# Minibinder variants against a Cypriniformes Ig-like domain-containing protein

The target is an Ig-like domain-containing protein from Cypriniformes.

Target sequence: YVGISGVDVTQVFCSSGENVLLPCNNALSGCTSTTWNYIYNRPSETVELIVGGIKKIYTETHERLSLDSDCSLNIKKVTKEDRGFYTCRQYVNGQLQGTDAQVFLHVLHVSSSSSQSEIRSGSSVTLSCQLYYDLVSCVSLVRYEGLELIWVNQAGVNLQTDSRFQISFSSEQCLSSLTTTLLNEDHNREWRCQVKHRNQLKTSATYTVKYQTPTETKTPSPVTISKSPAAPTQPGT

Starting binder sequence: NEEEDEKLQEKNKELIEKLAEKLDGLSEETKQQVMALLIGAVALFRMGASEKNIKQAKEILEEMEEILQ

The two are predicted to dock like this:
């Protein structure tokens, strides 16, 4: 959004582990005028990431940051700690030129509450899809920014209507949970959590079901032949 | 201290929500404009009370007031 006052506000959505581009929509010719700031939530502090087009070396994120030729900020391998409020400012001869380009980074993260040993056919699994955000409440993101978190299968079909899945949303955590009982055929199946903003798909995070391969067999595998039912065990393959 | 910062951040979120609720009768375009302006102004306040930040925040609030007349 660009106001009559020249204010520029951009919402950016990415999934954790992805690379993301934060636009510097107020960039001038070249980036020597460009300063990128990050505004910490706690304590409330402003940290300079880029000053005069030059990356600051003392930040822990400095290896993951780079400046594009249009002065946009690249962040590699985004984590939930990267969410929040960024500004791109232009200084010419030490004077602030115009208004900020403001960028709000939201980070989507999918995880399982179940341990890997519990991921097997017949077990119940709960997946969490959480948006990490700052400043604006999740209720406001849903109501006025058109935020939606949805679960889809590999074909893009919404799982909300599938009776296999129990899906719930918490506006306090900005978290959608998916619970189901795993089936044999779910091995290698993908379920995706998608962020939609104002009816546009912005990012997607995938959970892939992987059943644990046995690391060793402990069966007293009798050399039983077809006449005796055995509890066959299979080494991982 | 961190507890005071946490309470302030929660107050800012509540203020944004209350102001946004007053927009429910407006067009979607107007809501988006006002929400972006409100977010921008609150963000500038969070950056600190420098004269330049305050001036930019005032300009944003004046634009929002003009839209809501």
């Amino acid at each position: 959004y660009v106001g009559i006052s020249g204010v520029d506000v951009t919402q950016v959505f990415c999934s954790s582990g992805e690379n993301v581009l934060l636009p510097c929509n107020n960039a001038l010719s070249g980036c020597t005028s460009t300063t990128w700031n990050y505004i910490y939530n706690r304590p409330s502090e402003t940290v300079e990431l880029i000053v005069g087009g030059i990356k600051k070396i003392y930040t822990e994120t400095h290896e993951r940051l780079s400046l594009d030729s249009d002065c946009s900020l690249n962040i590699k391998k985004v984590t939930k700690e990267d969410r929040g409020f960024y500004t791109c400012r232009q200084y010419v001869n030490g004077q602030l030129q115009g208004t900020d380009a403001q960028v709000f980074l939201h980070v989507l993260h999918v995880s399982s509450s179940s341990s890997q040993s519990e991921i097997r056919s017949g077990s119940s699994v709960t997946l969490s899809c959480q948006l990490y955000y700052d400043l604006v409440s999740c209720v406001s993101l849903v109501r006025y920014e058109g935020l939606e978190l949805i679960w889809v299968n590999q074909a893009g079909v919404n799982l909300q209507t599938d009776s296999r899945f129990q899906i719930s949303f918490s506006s306090e955590q900005c978290l959608s949970s998916l619970t189901t009982t795993l089936l044999n055929e779910d091995h290698n199946r993908e379920w995706r959590c998608q962020v939609k903003h104002r009816n546009q798909l912005k990012t997607s995070a995938t959970y892939t079901v992987k059943y644990q391969t046995p690391t060793e067999t402990k069966t007293p595998s009798p050399v039983t032949i077809s006449k005796s039912p055995a509890a066959p065990t299979q080494p991982g393959t | 201290n961190e507890e005071e910062d946490e309470k302030l951040q929660e107050k800012n979120k509540e203020l944004i929500e209350k102001l946004a609720e007053k927009l429910d009768g407006l067009s979607e375009e107007t809501k988006q404009q006002v929400m972006a302006l409100l977010i921008g102004a609150v963000a500038l306040f969070r950056m600190g009370a420098s004269e330049k930040n305050i001036k930019q925040a005032k300009e944003i609030l004046e634009e929002m007031e003009e839209i809501l007349q």

All structures and binding effects described here are computed predictions, not experimental measurements.

## The central helix and its surroundings

The first mutant changes binder glycine 40 to tyrosine and glutamate 59 to glutamine. Gly40, in the central helix 2, makes a backbone hydrogen bond to target Gln102, while Glu59 in helix 3 grazes target Ser5. The pair is predicted to destabilize the complex, so the start remains the parent sequence. No reliable binding mode emerges, possibly because a ring cannot fit where glycine lets the helix approach closely.

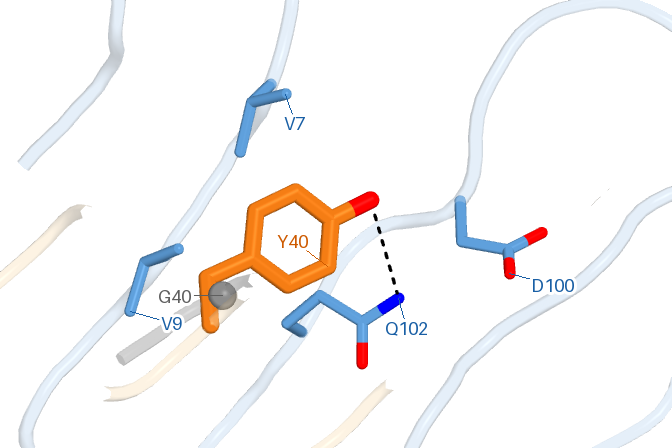
Binder glycine 40 to tyrosine, with the old residue gray, the new one orange, and target Val7, Val9, Asp100 and Gln102 blue. The close-ups each come from a single predicted structure, whose polar contacts are dashed; some don't hold up in repeat predictions, and the text doesn't count them.

Leucine 23 to alanine and leucine 38 to isoleucine alter binder positions in helices 1 and 2 that lack persistent target contacts. Predicted stability is essentially unchanged, and neither is kept. Both positions stay off the target, though binder Ile39 gains target Val9 while binder Gln33, Ala36 and Leu37 leave target Tyr1. These shifts may offset each other.

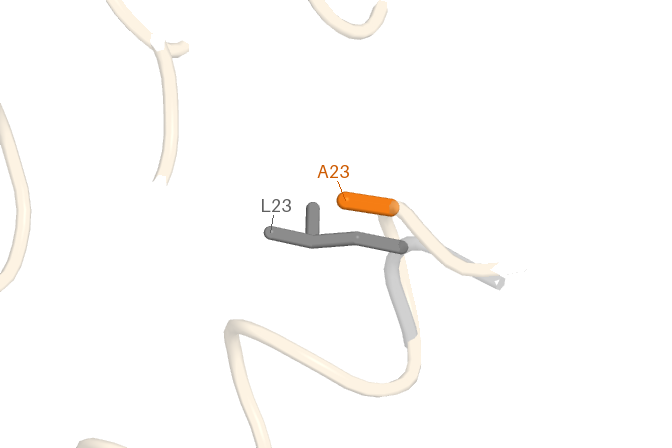
Binder leucine 23 to alanine, with no target residue near enough to draw.

Glutamine 33 to tryptophan and alanine 43 to phenylalanine put aromatic rings on binder helix 2, where Gln33 rests against target Tyr1 and Ala43 against target Phe85 and Phe104. The calculation disfavors this mutant and cannot place it reliably. Crowding at position 43 is a plausible cause, although the tryptophan may contribute.

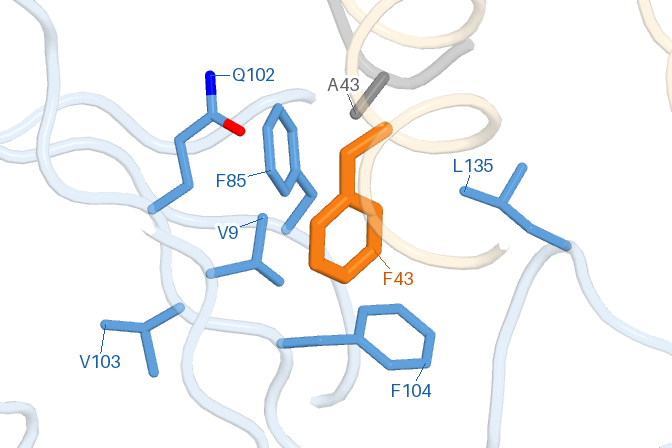
Binder alanine 43 to phenylalanine among target Val9, Phe85, Phe104 and Leu135.

## Helix 1 and the target's Arg143 and Tyr144

The next binder mutant combines aspartate 5 to methionine, alanine 20 to aspartate and leucine 44 to threonine. Asp5 has no lasting target contact, Ala20 brushes target Tyr144, and Leu44 skims target Arg89, Asp100 and Gln102. The combination is predicted to stabilize the complex greatly and becomes the parent sequence.

Asp20 forms a salt bridge with target Arg143 and a hydrogen bond to Tyr144, Thr44 lightly meets target Val7, and Met5 stays clear. The binder shifts, bringing its Leu19 onto Tyr144 and its Ile39 onto target Val9 and Leu135, while losing contacts that include the Gly40 hydrogen bond. A carboxylate suits the neighboring arginine and tyrosine, but its contribution cannot be separated from the other changes.

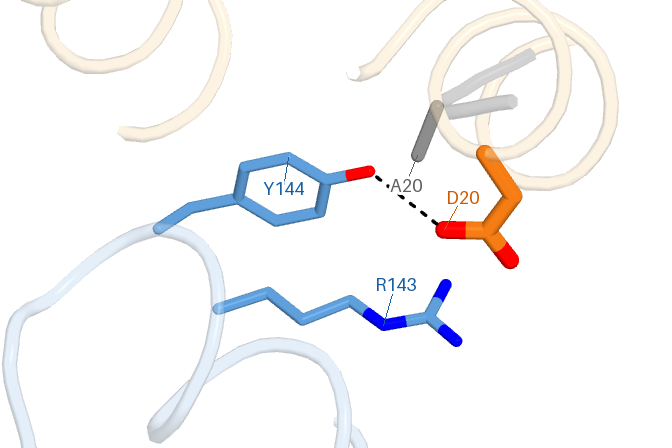
Binder alanine 20 to aspartate beside target Arg143 and Tyr144, with the old binder superimposed on the new pose.

Aspartate 20 to glutamate lengthens the binder side chain bonded to Arg143 and Tyr144, and leucine 23 to alanine shortens one that now lies against Tyr144. The calculation favors the pair, and both carry forward. Ala23 retains the tyrosine contact, whereas Glu20 only grazes the two target residues. Binder Ile39 also loses target Phe104, so the contacts do not explain the gain.

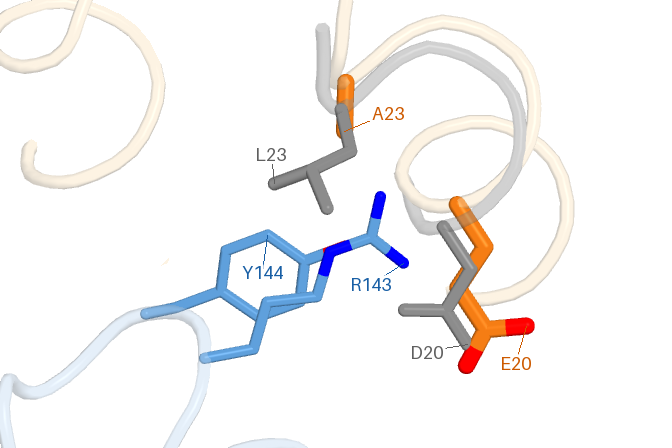
Binder aspartate 20 to glutamate and leucine 23 to alanine, facing target Arg143 and Tyr144.

## Helices 2 and 3 along the target's N-terminal segment

Leucine 26 to phenylalanine, in a binder loop, comes with lysine 55 to glutamate and glutamate 63 to lysine in helix 3. Of the old residues, only Glu63 reaches the target, lightly at Ile4. This mutant is predicted to destabilize the complex and is set aside. Phe26 reaches target Tyr144, Glu55 stays clear and Lys63 still skims Ile4. Elsewhere, binder Leu19 loses Tyr144 and binder Ala43 loses target Phe104, which may outweigh the added packing.

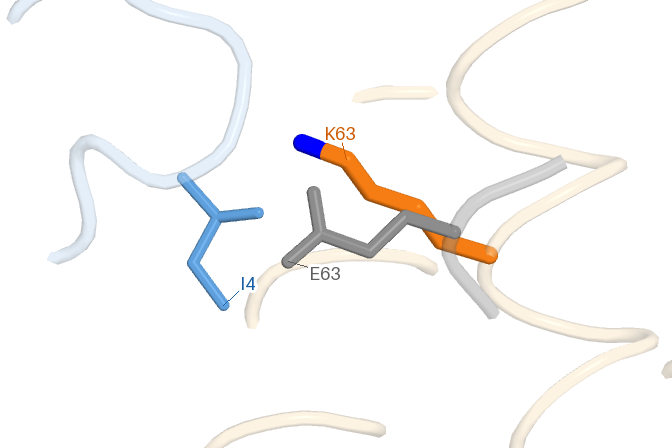
Binder glutamate 63 to lysine near target Ile4.

Glutamine 56 to tryptophan and glutamate 63 to leucine make binder helix 3 more hydrophobic. Gln56 has glancing contacts with target Ser5 and Val7, as Glu63 does with Ile4. The calculation is about indifferent, and the parent sequence stands. Trp56 settles against Val7 and Leu63 against Ile4, suggesting that extra nonpolar contact here adds little.

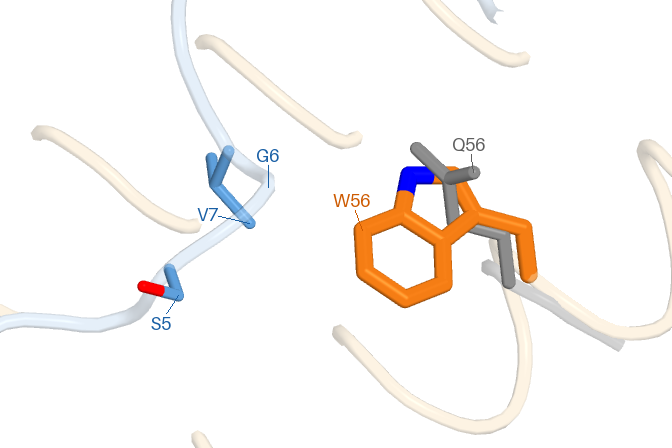
Binder glutamine 56 to tryptophan alongside target Ser5, Gly6 and Val7.

Another mutant changes binder lysine 31 to histidine, alanine 36 to leucine and glutamate 63 to asparagine. Lys31 lies against target Tyr144, while Ala36 and Glu63 brush target Tyr1 and Ile4, respectively. It is strongly disfavored by the calculation. His31 keeps only marginal contact with Tyr144, Leu36 grazes Ile4, and Asn63 disengages. Losing lysine's long aliphatic stretch beside the tyrosine may be part of the cost.

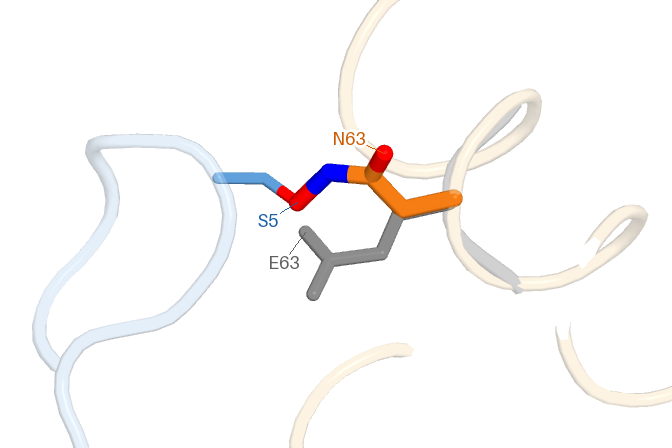
Binder glutamate 63 to asparagine near target Ser5, with the old binder superimposed on the new pose.

Alanine 36 to valine, glycine 40 to isoleucine and glutamate 59 to leucine add branched side chains to the binder. Ala36 skims target Tyr1, Gly40 skims target Val7 and Val9, and Glu59 has no regular partner. A large destabilization of the complex is predicted.

Ile40 presses against both valines, while Val36 and Leu59 graze target Arg198 and Ile4. However, binder Val42 leaves target Leu135, and binder Arg46 loses its hydrogen bond to the target Asp134 backbone. As with tyrosine, bulk at position 40 may keep the helix from seating.

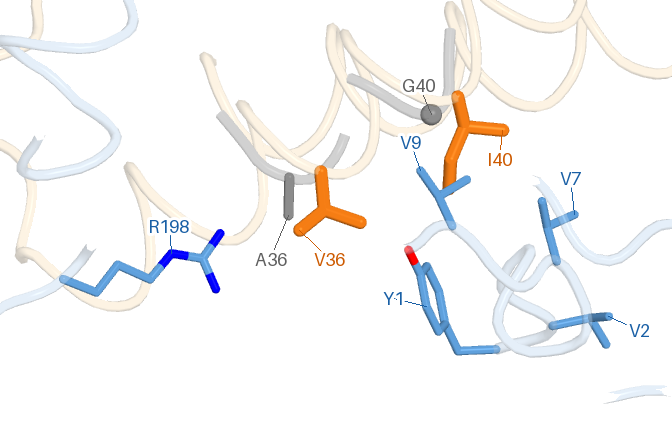
Binder glycine 40 to isoleucine and alanine 36 to valine, with target Tyr1, Val7, Val9 and Arg198.

## Packing around the target's Tyr144, Arg198 and Tyr1

Binder methionine 35 to leucine is paired with glutamate 59 to threonine. Met35 in helix 2 nestles among target Val136, Tyr144 and Glu145, whereas Glu59 is free of the target. The calculation strongly disfavors the pair. Leu35 keeps Tyr144 and Glu145 but misses Val136, and Thr59 just reaches target Ser5. Methionine's longer, flexible chain probably fills this site better.

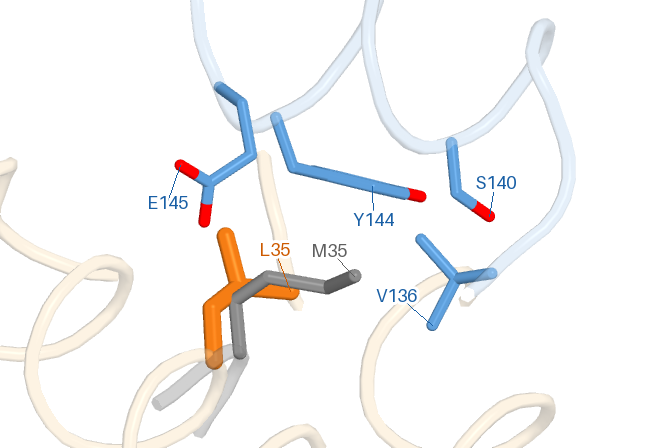
Binder methionine 35 to leucine among target Val136, Ser140, Tyr144 and Glu145.

Leucine 19 to lysine and alanine 23 to serine introduce polar groups where binder helix 1 leans on target Tyr144. They are predicted to destabilize the complex substantially. Both still contact the tyrosine, and Lys19 adds a hydrogen bond to target Ser140 and a backbone one to Tyr144. Yet binder Ile39 loses target Leu135, and Arg46 loses its bond to the Asp134 backbone. The new bonds may not repay those losses and the cost of shedding water.

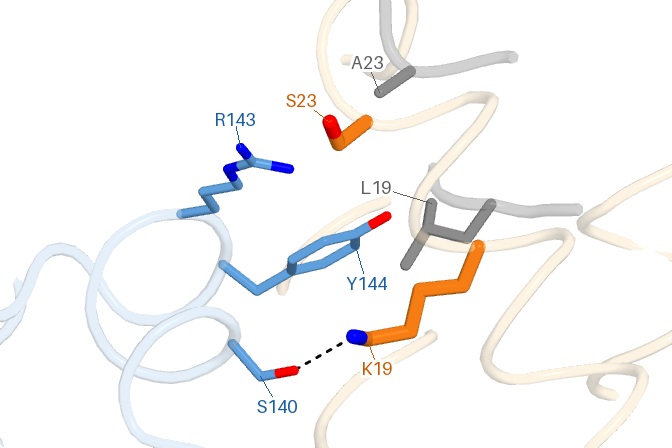
Binder leucine 19 to lysine and alanine 23 to serine, beside target Ser140, Arg143 and Tyr144.

Leucine 19 to isoleucine, glutamine 32 to alanine and leucine 37 to valine alter binder residues resting on target Tyr144, Arg198 and Tyr1, respectively. This mutant is heavily disfavored by the calculation. Ile19 keeps Tyr144, Ala32 scarcely reaches Arg198, and Val37 meets target Ile4 instead. Reduced reach could matter, as could placing beta-branched residues in helices.

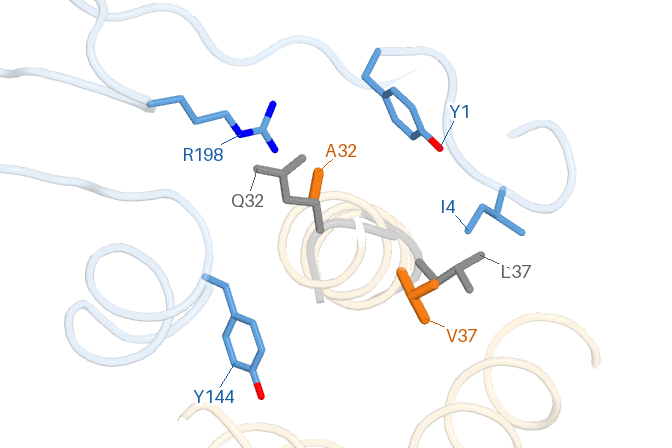
Binder leucine 37 to valine and glutamine 32 to alanine, with target Tyr1, Ile4, Tyr144 and Arg198.

Next come binder alanine 36 to arginine, lysine 52 to asparagine and glutamine 56 to valine. Ala36 brushes target Tyr1, Lys52 has no persistent partner, and Gln56 skims target Ser5 and Val7. Predicted stability stays about level, and the parent sequence is retained. Arg36 and Asn52 do not engage the target, Val56 grazes Val7, and binder Arg46 gains a hydrogen bond to the target Leu135 backbone. The substituted positions appear peripheral.

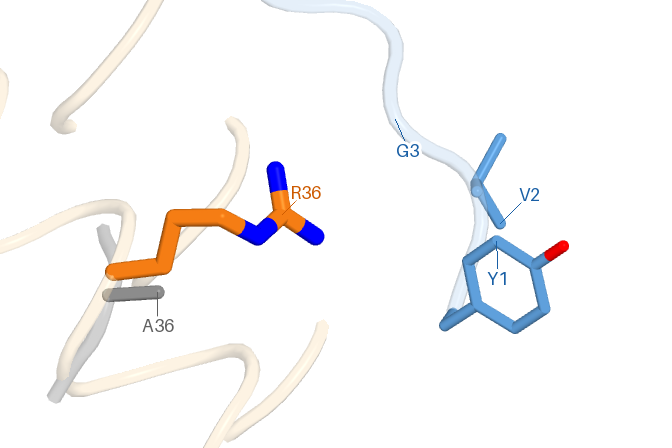
Binder alanine 36 to arginine near target Tyr1, Val2 and Gly3.

## The target's strand face and its flanks

Lysine 31 to phenylalanine, glutamine 32 to aspartate and isoleucine 39 to tyrosine all fall in binder helix 2. Lys31 contacts target Tyr144, Gln32 target Arg198, and Ile39 target Val9, Leu135 and Glu145. The set is predicted to destabilize the complex greatly.

Locally the contacts look attractive: Phe31 lies against Tyr144 and Arg198, Asp32 forms a salt bridge with Arg198, and Tyr39 hydrogen-bonds to target Gln11 and Glu145. But the binder shifts, pulling its Leu19 off Tyr144 and breaking hydrogen bonds from its Arg46 to target Asn41 and Asp134. That displacement may cost more than the new contacts supply.

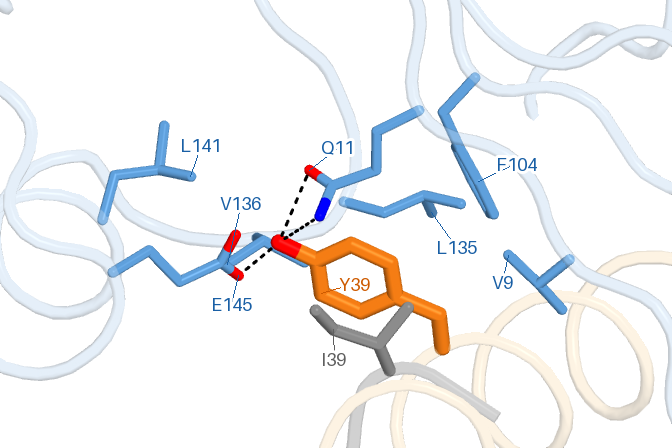
Binder isoleucine 39 to tyrosine among target Val9, Gln11, Phe104, Leu135, Val136 and Glu145.

Binder glutamate 20 to aspartate is combined with glutamate 59 to tryptophan and isoleucine 60 to leucine. Glu20 loosely meets target Arg143 and Tyr144, Glu59 is unengaged, and Ile60 rests on target Val7. The calculation favors this mutant, which becomes the parent sequence.

Asp20 restores the Arg143 salt bridge and Tyr144 hydrogen bond, and makes backbone hydrogen bonds to both. Trp59 grazes target Ser5, and Leu60 keeps Val7. Aspartate may position its carboxylate better here, but the reverse substitution also belongs to a favored mutant, so the accompanying changes may matter in either case.

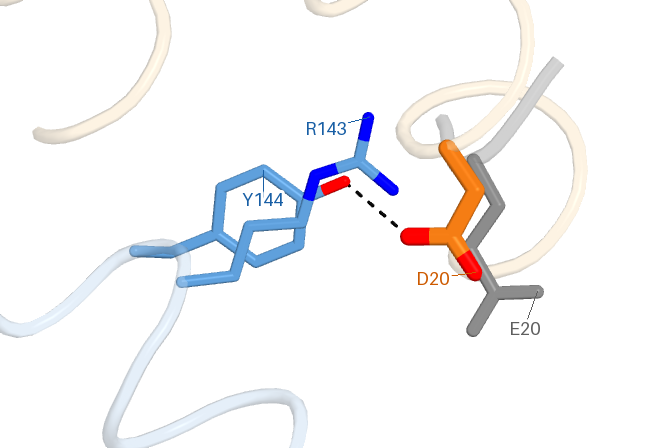
Binder glutamate 20 to aspartate facing target Arg143 and Tyr144.

Leucine 19 to glutamate, alanine 36 to serine and alanine 43 to threonine make the binder more polar. Leu19 leans on target Tyr144, Ala36 now has no stable contact, and Ala43 sits against target Phe85 and Phe104. The calculation strongly disfavors the mutant and yields no dependable arrangement of the complex. A charge beside the tyrosine or a larger side chain against the phenylalanines could be responsible.

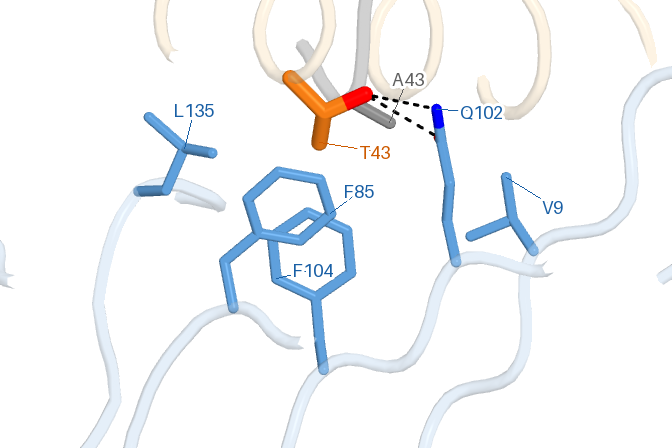
Binder alanine 43 to threonine among target Val9, Phe85, Gln102, Phe104 and Leu135.

Binder alanine 43 to glutamine comes with arginine 46 to phenylalanine and lysine 52 to valine. Ala43 contacts target Phe85 and Phe104, and Lys52 is unengaged. Arg46 lies against Phe85, hydrogen-bonds to target Asn41 and the Asp134 backbone, and forms a salt bridge with Asp134. The mutant is predicted to destabilize the complex severely, and its placement is uncertain. Phenylalanine cannot reproduce arginine's polar bonds, and glutamine may overfill position 43.

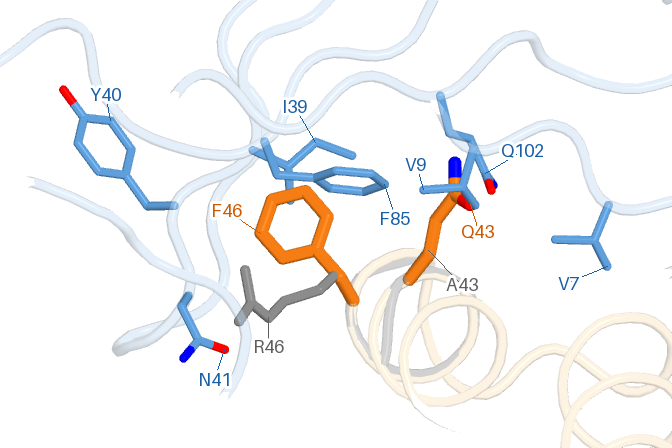
Binder arginine 46 to phenylalanine and alanine 43 to glutamine, overlaid on the parent pose near target Ile39, Asn41, Phe85 and Gln102.

## The interface as a whole

The best-ranked design differs from the start by aspartate 5 to methionine, alanine 20 to aspartate, leucine 23 to alanine, leucine 44 to threonine, glutamate 59 to tryptophan and isoleucine 60 to leucine. The calculation strongly favors it over the start and models its interface with confidence.

Final binder sequence: NEEEMEKLQEKNKELIEKLDEKADGLSEETKQQVMALLIGAVATFRMGASEKNIKQAKWLLEEMEEILQ

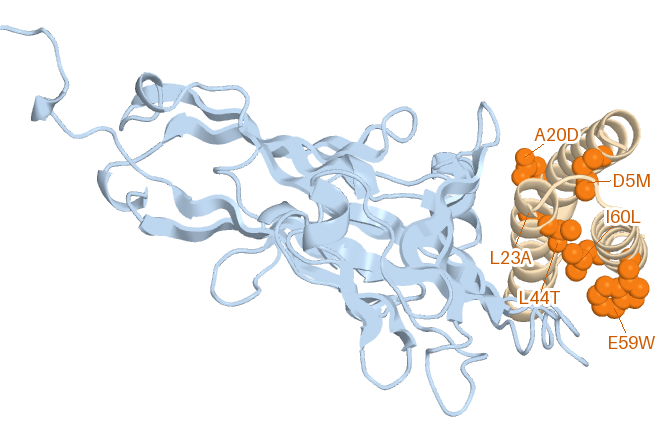
The final complex, with the target pale blue, the binder pale orange and side chains that differ from the start as orange spheres.

Because every mutant combines substitutions, preferences at single positions are inferences. The predictions favor a binder whose helix 2 sits close to the target's strands, with small residues at Gly40 and Ala43. Around them, hydrophobic Ile39, Val42 and Met47 cover target Val9, Leu135 and Phe85, while Arg46 supplies the charge and hydrogen bonds for target Asp134 and Asn41.

Beside target Arg143, the predictions favor an acidic binder residue at position 20, with aspartate making the clearest bonds. They also favor enclosing target Tyr144 with binder Leu19, Ala23 and the long, flexible Lys31 and Met35, while Gln32 reaches target Arg198. Helix 3 meets target Val7 through Gln56 and Leu60 and appears more tolerant at those positions.

The calculations argue against enlarging binder positions 40 and 43, making Leu19 polar, shortening Met35, or adding contacts at the expense of the Arg46 hydrogen bonds.